Nanobody substitutions against a plant peptidylprolyl isomerase

The target is a peptidylprolyl isomerase from Embryophyta: MGVEKQVIRPGNGPQPRPGQKVTVHCTGYGKNGDLSQKFWSTKDPGQQPFEFTIGKGSVIKGWDEGVLGMQLGEVARLRCSPDYAYGPSGFPAWGIQPNSVLDFEIEVLSAK

The starting nanobody binder, numbered sequentially rather than by an antibody scheme: QVQLQESGGGLVQPGGSLRLSCAASGFPRPIALMGWFRQAPGKEREFVAASNLLFLSTNYADSVKGRFTISTDNAKNTVYLQMNSLNSGDTAVYYCAASTRASSEVDLERTYDYWGQGTQVTVSS

Co-folded model of the target and the binder:
Amino acid sequence: MGVEKQVIRPGNGPQPRPGQKVTVHCTGYGKNGDLSQKFWSTKDPGQQPFEFTIGKGSVIKGWDEGVLGMQLGEVARLRCSPDYAYGPSGFPAWGIQPNSVLDFEIEVLSAK
Amino acid sequence: QVQLQESGGGLVQPGGSLRLSCAASGFPRPIALMGWFRQAPGKEREFVAASNLLFLSTNYADSVKGRFTISTDNAKNTVYLQMNSLNSGDTAVYYCAASTRASSEVDLERTYDYWGQGTQVTVSS
């Protein structure tokens, strides 16, 4: 259980520290139980890179813990167990079934 | 057609409780953020509470923290506001608001693209 990381492109900077504001691109996969199916992306029309305070529970656990292990400029695919994502409730409006494993492809754009 | 429908407002004595509901329908994209704002007569509209549905986080204005609880029904695109220990300062029209965009600026009116018509909450002895 938890988050598993597969590096796609290594970073060239420090890892974020808890309390920093991190800006990312992210694409979420796992729609209808299918890890190849996107449900949302910061690159979708009308979306933008997302900024959050890391290590403070401002986002789902998979992001909060997974991005702490990523360097500035790194692109990685994070596989999040359900308890690190939307759990037994899922998020049906987004096509996320109960107890879904989700993948997030994340690029760390800045940490400050 | 996009609709946010508030319900549950009314008259209540100080110290009492109310539960507001907001049901969302007709949205062209899944909702990422739902919030509650309120406006007392002659005052500007102010933030009360928000739920970031995509990231499972909640935020409250300091004036309601510990007394109000925002929650959601994931199956029904519905957000609730449980209001306890109400006082005269809570008298206002309460508005539901929503956005299909993820944002960390949940307490700003400009973050929300869709608004309900409001429900009146009156706290009087």

All structures and binding effects here are computed predictions, not laboratory measurements.

1. If the binder took L to A at position 53 and S to G at position 104, would they be worth keeping? Result: No, predicted binding declines. In the starting binder, L53 in CDR2 rests against the target's F91, and S104 in CDR3 hydrogen-bonds to the backbone of the target's E51. The candidate has no reliable placement on the target, and either loss could be responsible. The starting binder remains the best design so far.

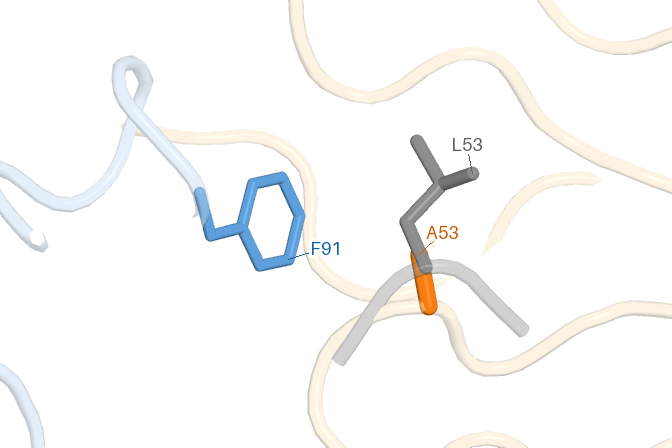
L to A at position 53 near the target's F91, with the old side chain gray, the new one orange and target residues blue. Only one of the repeated predictions is pictured each time, with dashes for its possible hydrogen bonds; only those that persist from model to model count as bonds in the text.

2. Which direction does predicted binding move with A to Y at position 102 and S to P at position 103? Result: Downward. In CDR3, A102 lies against the target's F50, which the binder's S103 only grazes. No dependable bound structure emerges, and the candidate is dropped. Tyrosine may need more room than is available, or proline may constrain the loop.

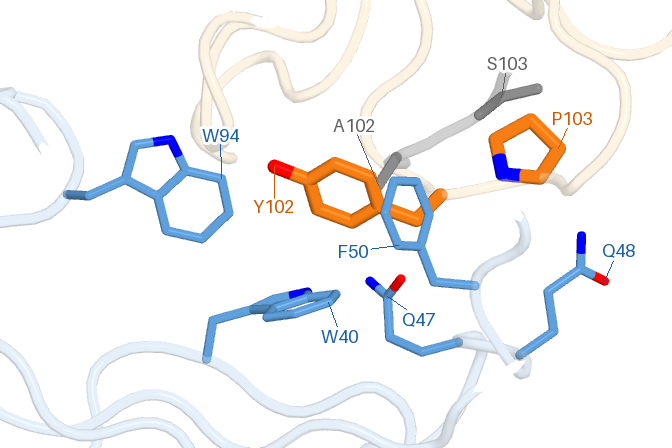
A to Y at position 102 and S to P at position 103, with the target's W40, Q47, Q48 and F50.

3. Is the candidate with L to I at position 54 and R to S at position 101 a predicted improvement or a regression? Result: Neither; it performs on par and is not kept. Like the leucine it replaces in CDR2, I54 nestles against the target's W40 and W94, with a backbone hydrogen bond to the target's Y86. In CDR3, S101 trades arginine's faint contact with the target's G46 and Q47 for a hydrogen bond to the G46 backbone, without evident net benefit.

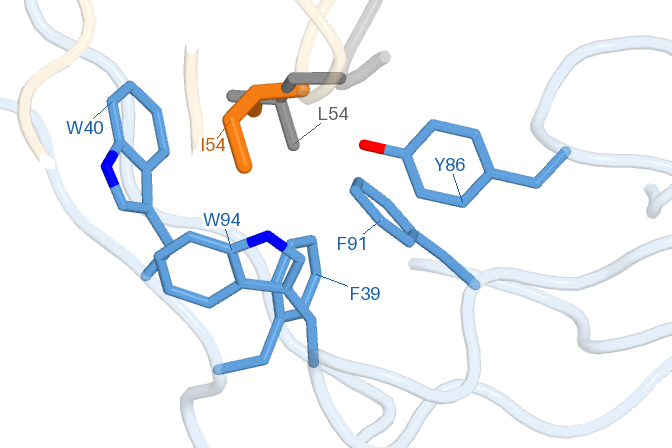
L to I at position 54, with the target's W40, Y86, F91 and W94.

4. Relative to the best design so far, would R to K at position 101 and S to A at position 103 be expected to raise or lower binding? Result: Neither; binding would likely be unchanged. K101 retains the positive charge and sits more closely against the target's G46 and Q47. A103 only brushes the target's Q48 and F50, remaining as peripheral as serine. These conservative substitutions are not adopted.

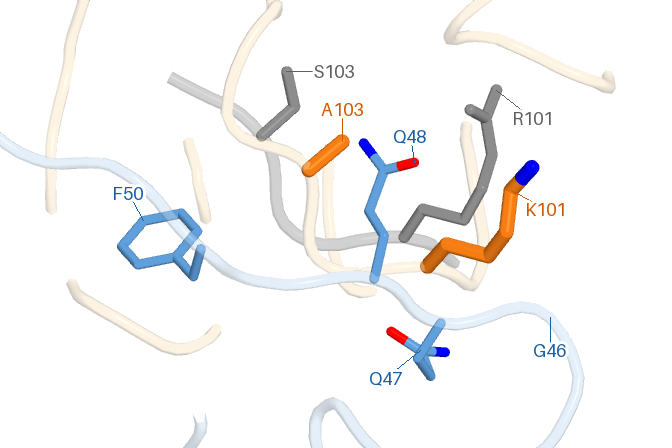
R to K at position 101 and S to A at position 103, with the target's G46, Q47, Q48 and F50.

5. Could A to W at position 32 and S to I at position 103 give the binder a tighter hold? Result: No, the predicted hold stays similar, and neither is kept. A32 in CDR1 hardly reaches the target's W94, whereas W32 meets the target's W40, F91 and W94. I103 settles against the target's Q48. However, the binder's P30 loses the target's A93, and its L54 loses W94, so the gains may be offset by displaced neighbors.

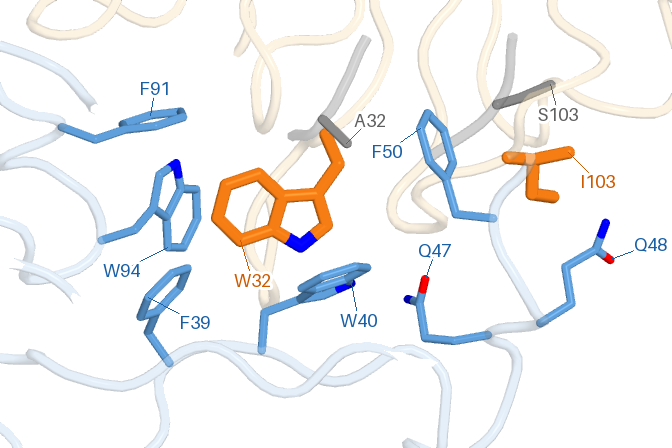
A to W at position 32 and S to I at position 103, with the target's W40, Q48, F91 and W94.

6. Would F to K at position 55 and L to M at position 56 be worth adopting? Result: No, predicted binding declines sharply. In CDR2, F55 occupies a hydrophobic patch formed by the target's F50, V59 and W63, while L56 leans on the target's I60 and Y86. The candidate cannot be placed reliably. Burying a charged lysine there is plausibly costly, although methionine's share is unknown.

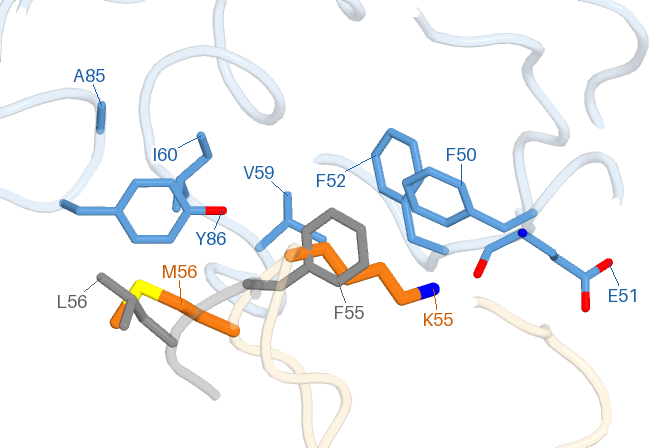
F to K at position 55 and L to M at position 56, with the target's F50, V59, I60 and Y86.

7. Which way does predicted binding go with L to M at position 54 and S to R at position 57? Result: Nowhere; it stays flat. M54 preserves leucine's contacts and also reaches the target's F91, as a flexible hydrophobic chain can. The binder's S57 hydrogen-bonds to the backbone of the target's S58, while R57 bonds to the backbone of the target's G57 and V59 instead. The pair seems tolerated but is not carried forward.

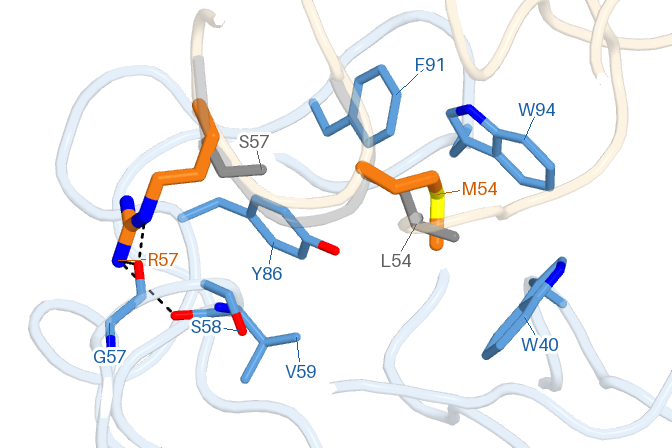
L to M at position 54 and S to R at position 57, with the target's W40, G57, V59 and F91.

8. Are F to G at position 55 and A to L at position 102 predicted to be an improvement or a regression? Result: A regression. Glycine leaves no side chain to cover the target's F50, V59 and W63, while leucine adds bulk where the binder's A102 meets that same F50. With no trustworthy bound arrangement to inspect, an empty pocket and crowding are both possible explanations. The candidate is discarded.

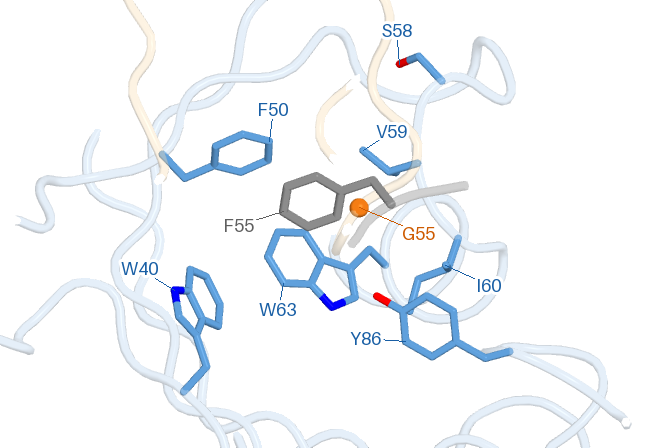
F to G at position 55, with the target's F50, V59, I60 and W63.

9. Would P to I at position 30 and F to V at position 55 be expected to raise or lower binding? Result: Raise it, most likely, and this becomes the best design so far. In CDR1, P30 touches the target's A93 and W94, whereas I30 lies against its W40 and W94. V55 keeps phenylalanine's hydrophobic partners and adds a hydrogen bond between its backbone and that of the target's I60. The binder's L53 now reaches the target's W94, and framework residues join in: N74 bonds backbone to backbone with the target's A93, and A75 touches the target's P92. The smaller valine may let the binder sit closer, but the two substitutions share the credit.

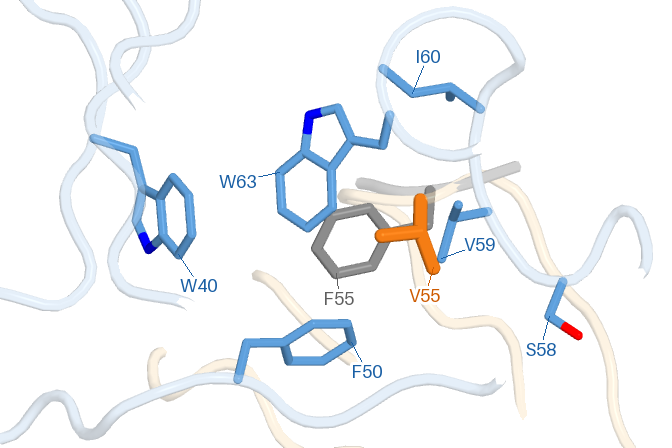
F to V at position 55, with the target's F50, V59, I60 and W63.

10. Could L to M at position 53 and S to T at position 57 tighten the binder's hold? Result: Yes, a tighter hold is predicted, and both are carried forward. M53 covers the target's F91 and W94, as leucine did. S57 by now only skims the target's S58, but T57, with its extra methyl group, rests against it. The binder's S104 also regains its hydrogen bond to the backbone of the target's E51. Which substitution matters more is unresolved.

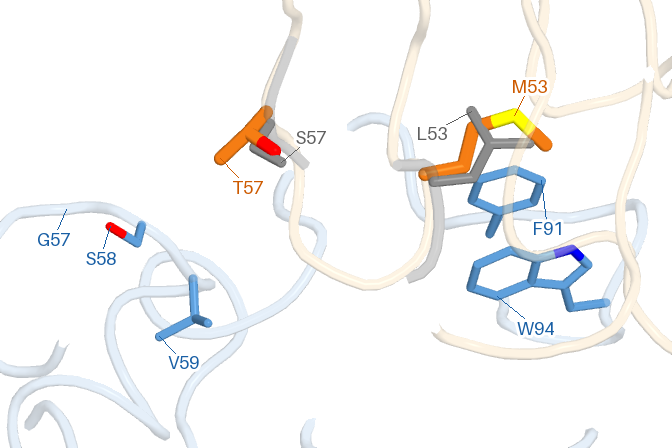
L to M at position 53 and S to T at position 57, with the target's S58, F91 and W94.

11. If R to G at position 101 and A to Y at position 102 were adopted, would they be worth keeping? Result: No, predicted binding falls steeply. In the best design so far, R101 lies against the target's G46, and A102 fits against the target's W40 and F50 with a backbone hydrogen bond to its Q47. The candidate finds no convincing position. Tyrosine may again be too large, though glycine could also loosen the loop.

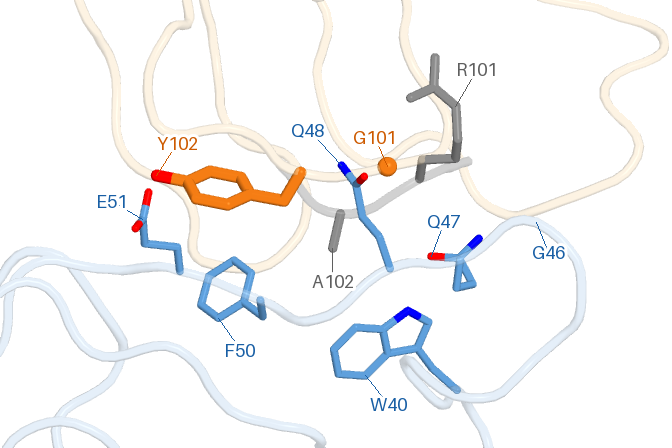
A to Y at position 102 and R to G at position 101, with the target's W40, G46, Q47 and F50.

12. Which direction does predicted binding move with I to G at position 30? Result: Downward, so isoleucine stays. G30 gives up the close fit against the target's W40 and W94 and merely grazes its A93 and W94. The binder's I31 and A32 pick up contacts with W94, but its M53 loses that ring, and its N74 loses hydrogen bonds to the target's G90 and A93. This lone substitution suggests that a hydrophobic side chain here helps seat the surrounding interface.

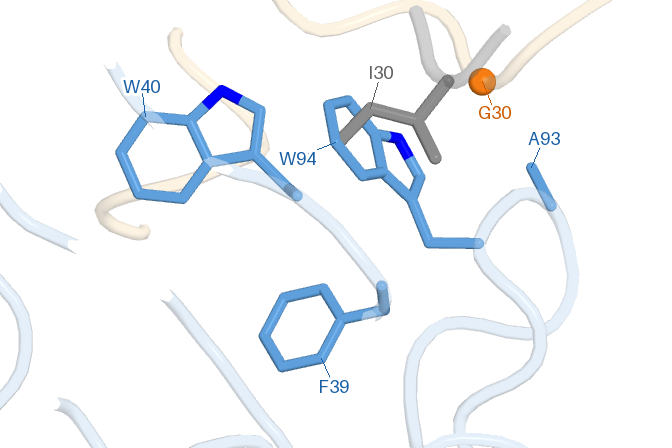
I to G at position 30, with the target's W40, A93 and W94.

13. Is R to Q at position 101 a predicted improvement or a regression over the best design so far? Result: A regression, and arginine stays. Q101 still lies against the target's G46 and even adds a hydrogen bond to its backbone, so the contacts do not explain the decline. Lost charge is an uncertain explanation, since neutral serine was tolerated in candidate 3, albeit alongside another substitution.

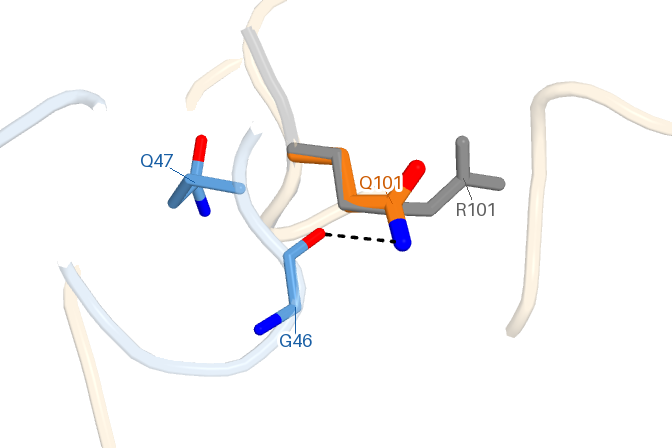
R to Q at position 101, with the target's G46 and Q47.

14. Would S to P at position 103 and S to V at position 104 be expected to raise or lower binding? Result: Lower it, most likely by a wide margin. The serines offered a light touch on the target's F50 and a hydrogen bond to its E51 backbone. The binder now docks differently, with P103 against the target's F39, W40, F91 and W94, and V104 against the target's W40, F50, I60, W63 and F104. Both make backbone hydrogen bonds to the target's Y86, and V104 also to its I60. CDR3 thus takes over the site that CDR2 occupied, apparently a poor exchange, and the candidate is dropped.

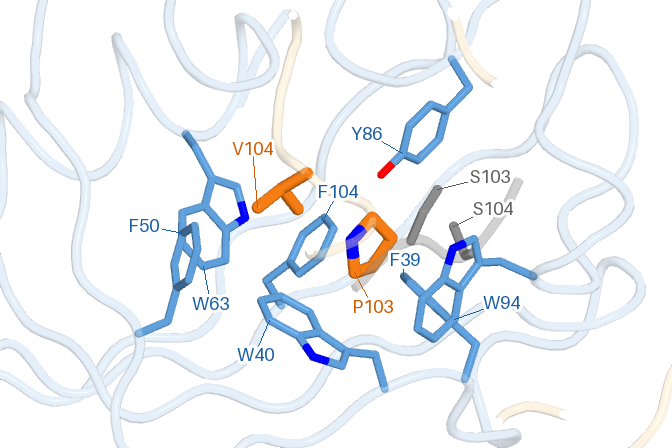
S to V at position 104 and S to P at position 103, with the old binder laid onto the new pose near the target's W40, F50, W63 and Y86.

15. Could L to F at position 54 give the binder a tighter hold? Result: No, a much looser hold is predicted, and leucine stays. F54 has the same partners as leucine now has: the target's W40, W63 and W94, and its Y86 through a backbone hydrogen bond. However, the binder's neighboring V55 loses the target's W63. The rigid ring may fit this pocket less well than the aliphatic chains of leucine, isoleucine or methionine.

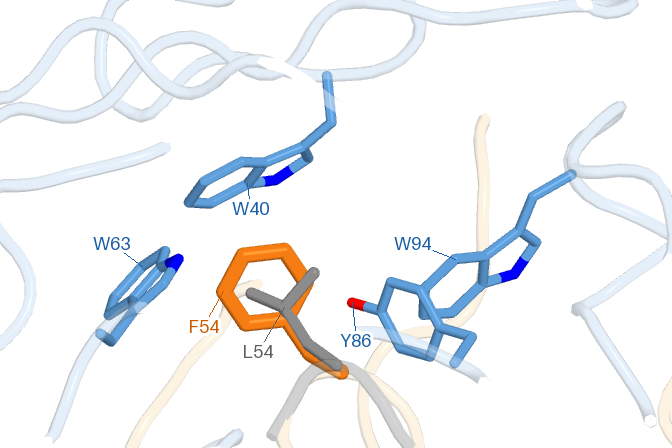
L to F at position 54, with the target's W40, W63, Y86 and W94.

16. Would V to F at position 55 and A to L at position 102 be worth adopting? Result: No, predicted binding drops substantially. F55 touches the target's F50, V59, I60 and W63 but lacks valine's backbone hydrogen bond to I60. L102 keeps alanine's contacts. The binder's L56 also loses the target's I60, and its S104 no longer bonds to the target's E51. Extra bulk at either position may hold the loops away from the surface.

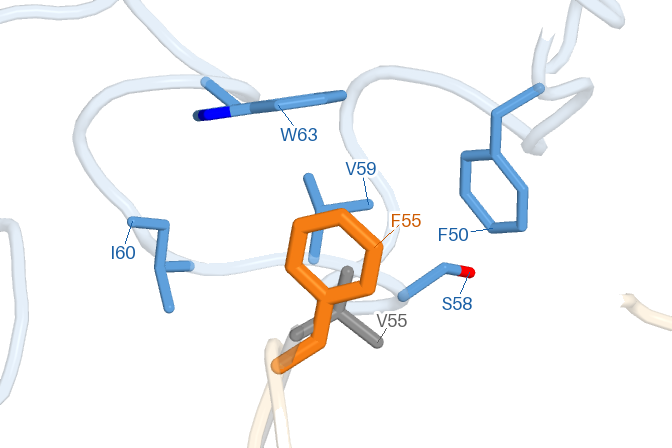
V to F at position 55, with the target's F50, V59, I60 and W63.

17. Which way does predicted binding go with A to L at position 32? Result: Upward, making this the best design so far. A32 has no consistent contact, whereas L32 reaches the target's W40 and W94. The binder's I31 gains a backbone hydrogen bond to W94, although its L54 loses touch with that ring. Leucine appears to fill spare room beside the tryptophans. The bulkier W32 in candidate 5 brought no net gain, though in a different background and with a second substitution.

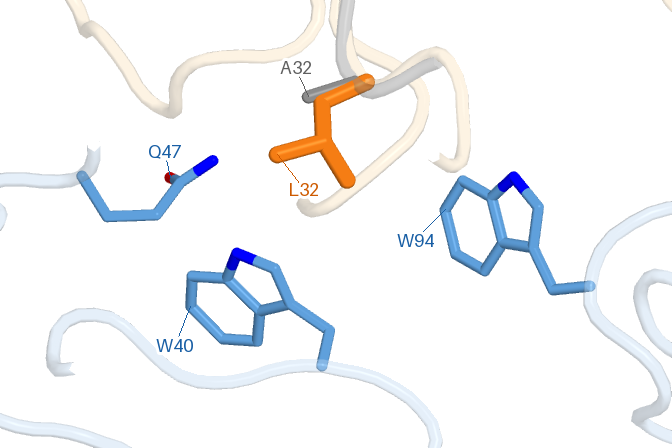
A to L at position 32, with the target's W40, Q47 and W94.

18. Are L to V at position 54 and S to A at position 104 a predicted improvement or a regression? Result: A large regression, so neither is kept. V54 still meets the target's W40 and W63 but loses the backbone hydrogen bond to its Y86. A104, lacking a hydroxyl, cannot make serine's bond to the target's E51. The binder's I31 and M53 also lose their links to the target's W94, and its N74 loses the bond to the target's A93. Valine may be too short, but the missing hydroxyl could matter too.

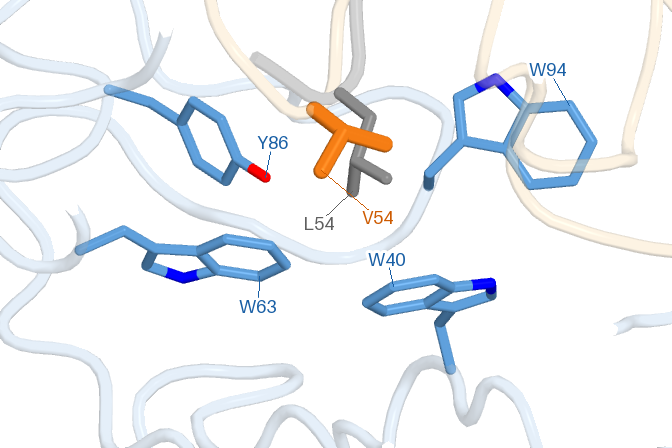
L to V at position 54, with the target's W40, W63, Y86 and W94.

19. Would L to F at position 54 and V to A at position 55 be expected to raise or lower binding? Result: Lower it, most likely by a lot. F54 keeps leucine's contacts and adds the target's F50, while the binder's A102 gains the target's W40. A55 retains the backbone bond to the target's I60 and contact with its V59, but no longer reaches its F50 or W63. Shrinking the neighbor evidently does not rescue F54, which was unfavorable alone.

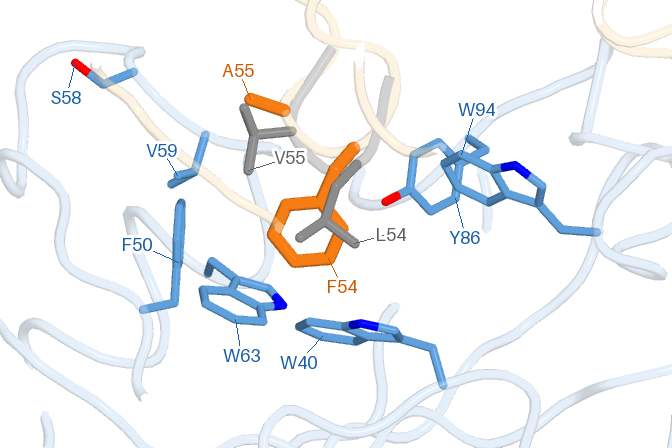
L to F at position 54 and V to A at position 55, with the target's W40, F50, V59 and W63.

The best design overall is candidate 17, which carries I30, L32, M53, V55 and T57. It is predicted to bind far better than the starting binder, with a confidently modelled interface. Its sequence is: QVQLQESGGGLVQPGGSLRLSCAASGFPRIILLMGWFRQAPGKEREFVAASNMLVLTTNYADSVKGRFTISTDNAKNTVYLQMNSLNSGDTAVYYCAASTRASSEVDLERTYDYWGQGTQVTVSS

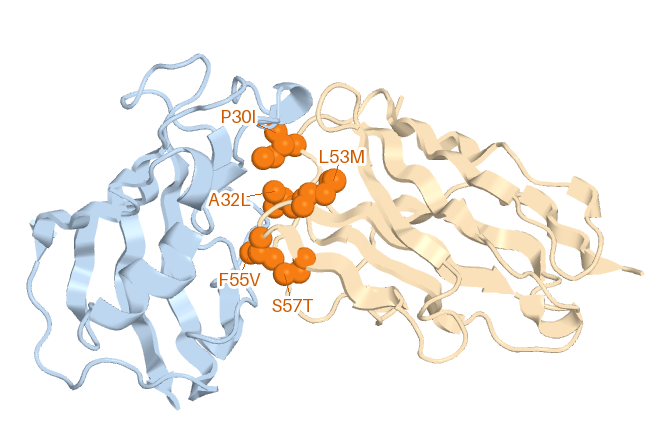
The whole final complex, with the target pale blue, the binder pale orange and the side chains that differ from the start as orange spheres.

For this target, the predictions favor moderately sized, nonaromatic hydrophobic side chains against its aromatic surface. In CDR1, I30 and L32 cover the target's W40 and W94. In CDR2, M53 covers the target's F91 and W94, L54 its W40 and W63, V55 its F50, V59 and W63, and L56 its I60 and Y86, while T57 rests on its S58. The evidence is clearest at binder positions 30, 32 and 54, where substitutions were tested alone.

The favored design also keeps backbone hydrogen bonds from the binder's I31 to the target's W94, L54 to Y86, V55 to I60, N74 to A93, and T100 and A102 to Q47. In CDR3, the predictions favor retaining R101, a small residue at position 102, and serine at position 104 for its bond to the target's E51.

They disfavor glycine at binder position 30, phenylalanine at 54 and glutamine at 101. From paired substitutions, and so less certainly, they also argue against alanine at 53, valine at 54, a charged, tiny or bulky residue at 55, bulk at 102, proline at 103 and replacing serine at 104. Added contacts often bring no predicted gain, especially when they cost neighboring residues their fit.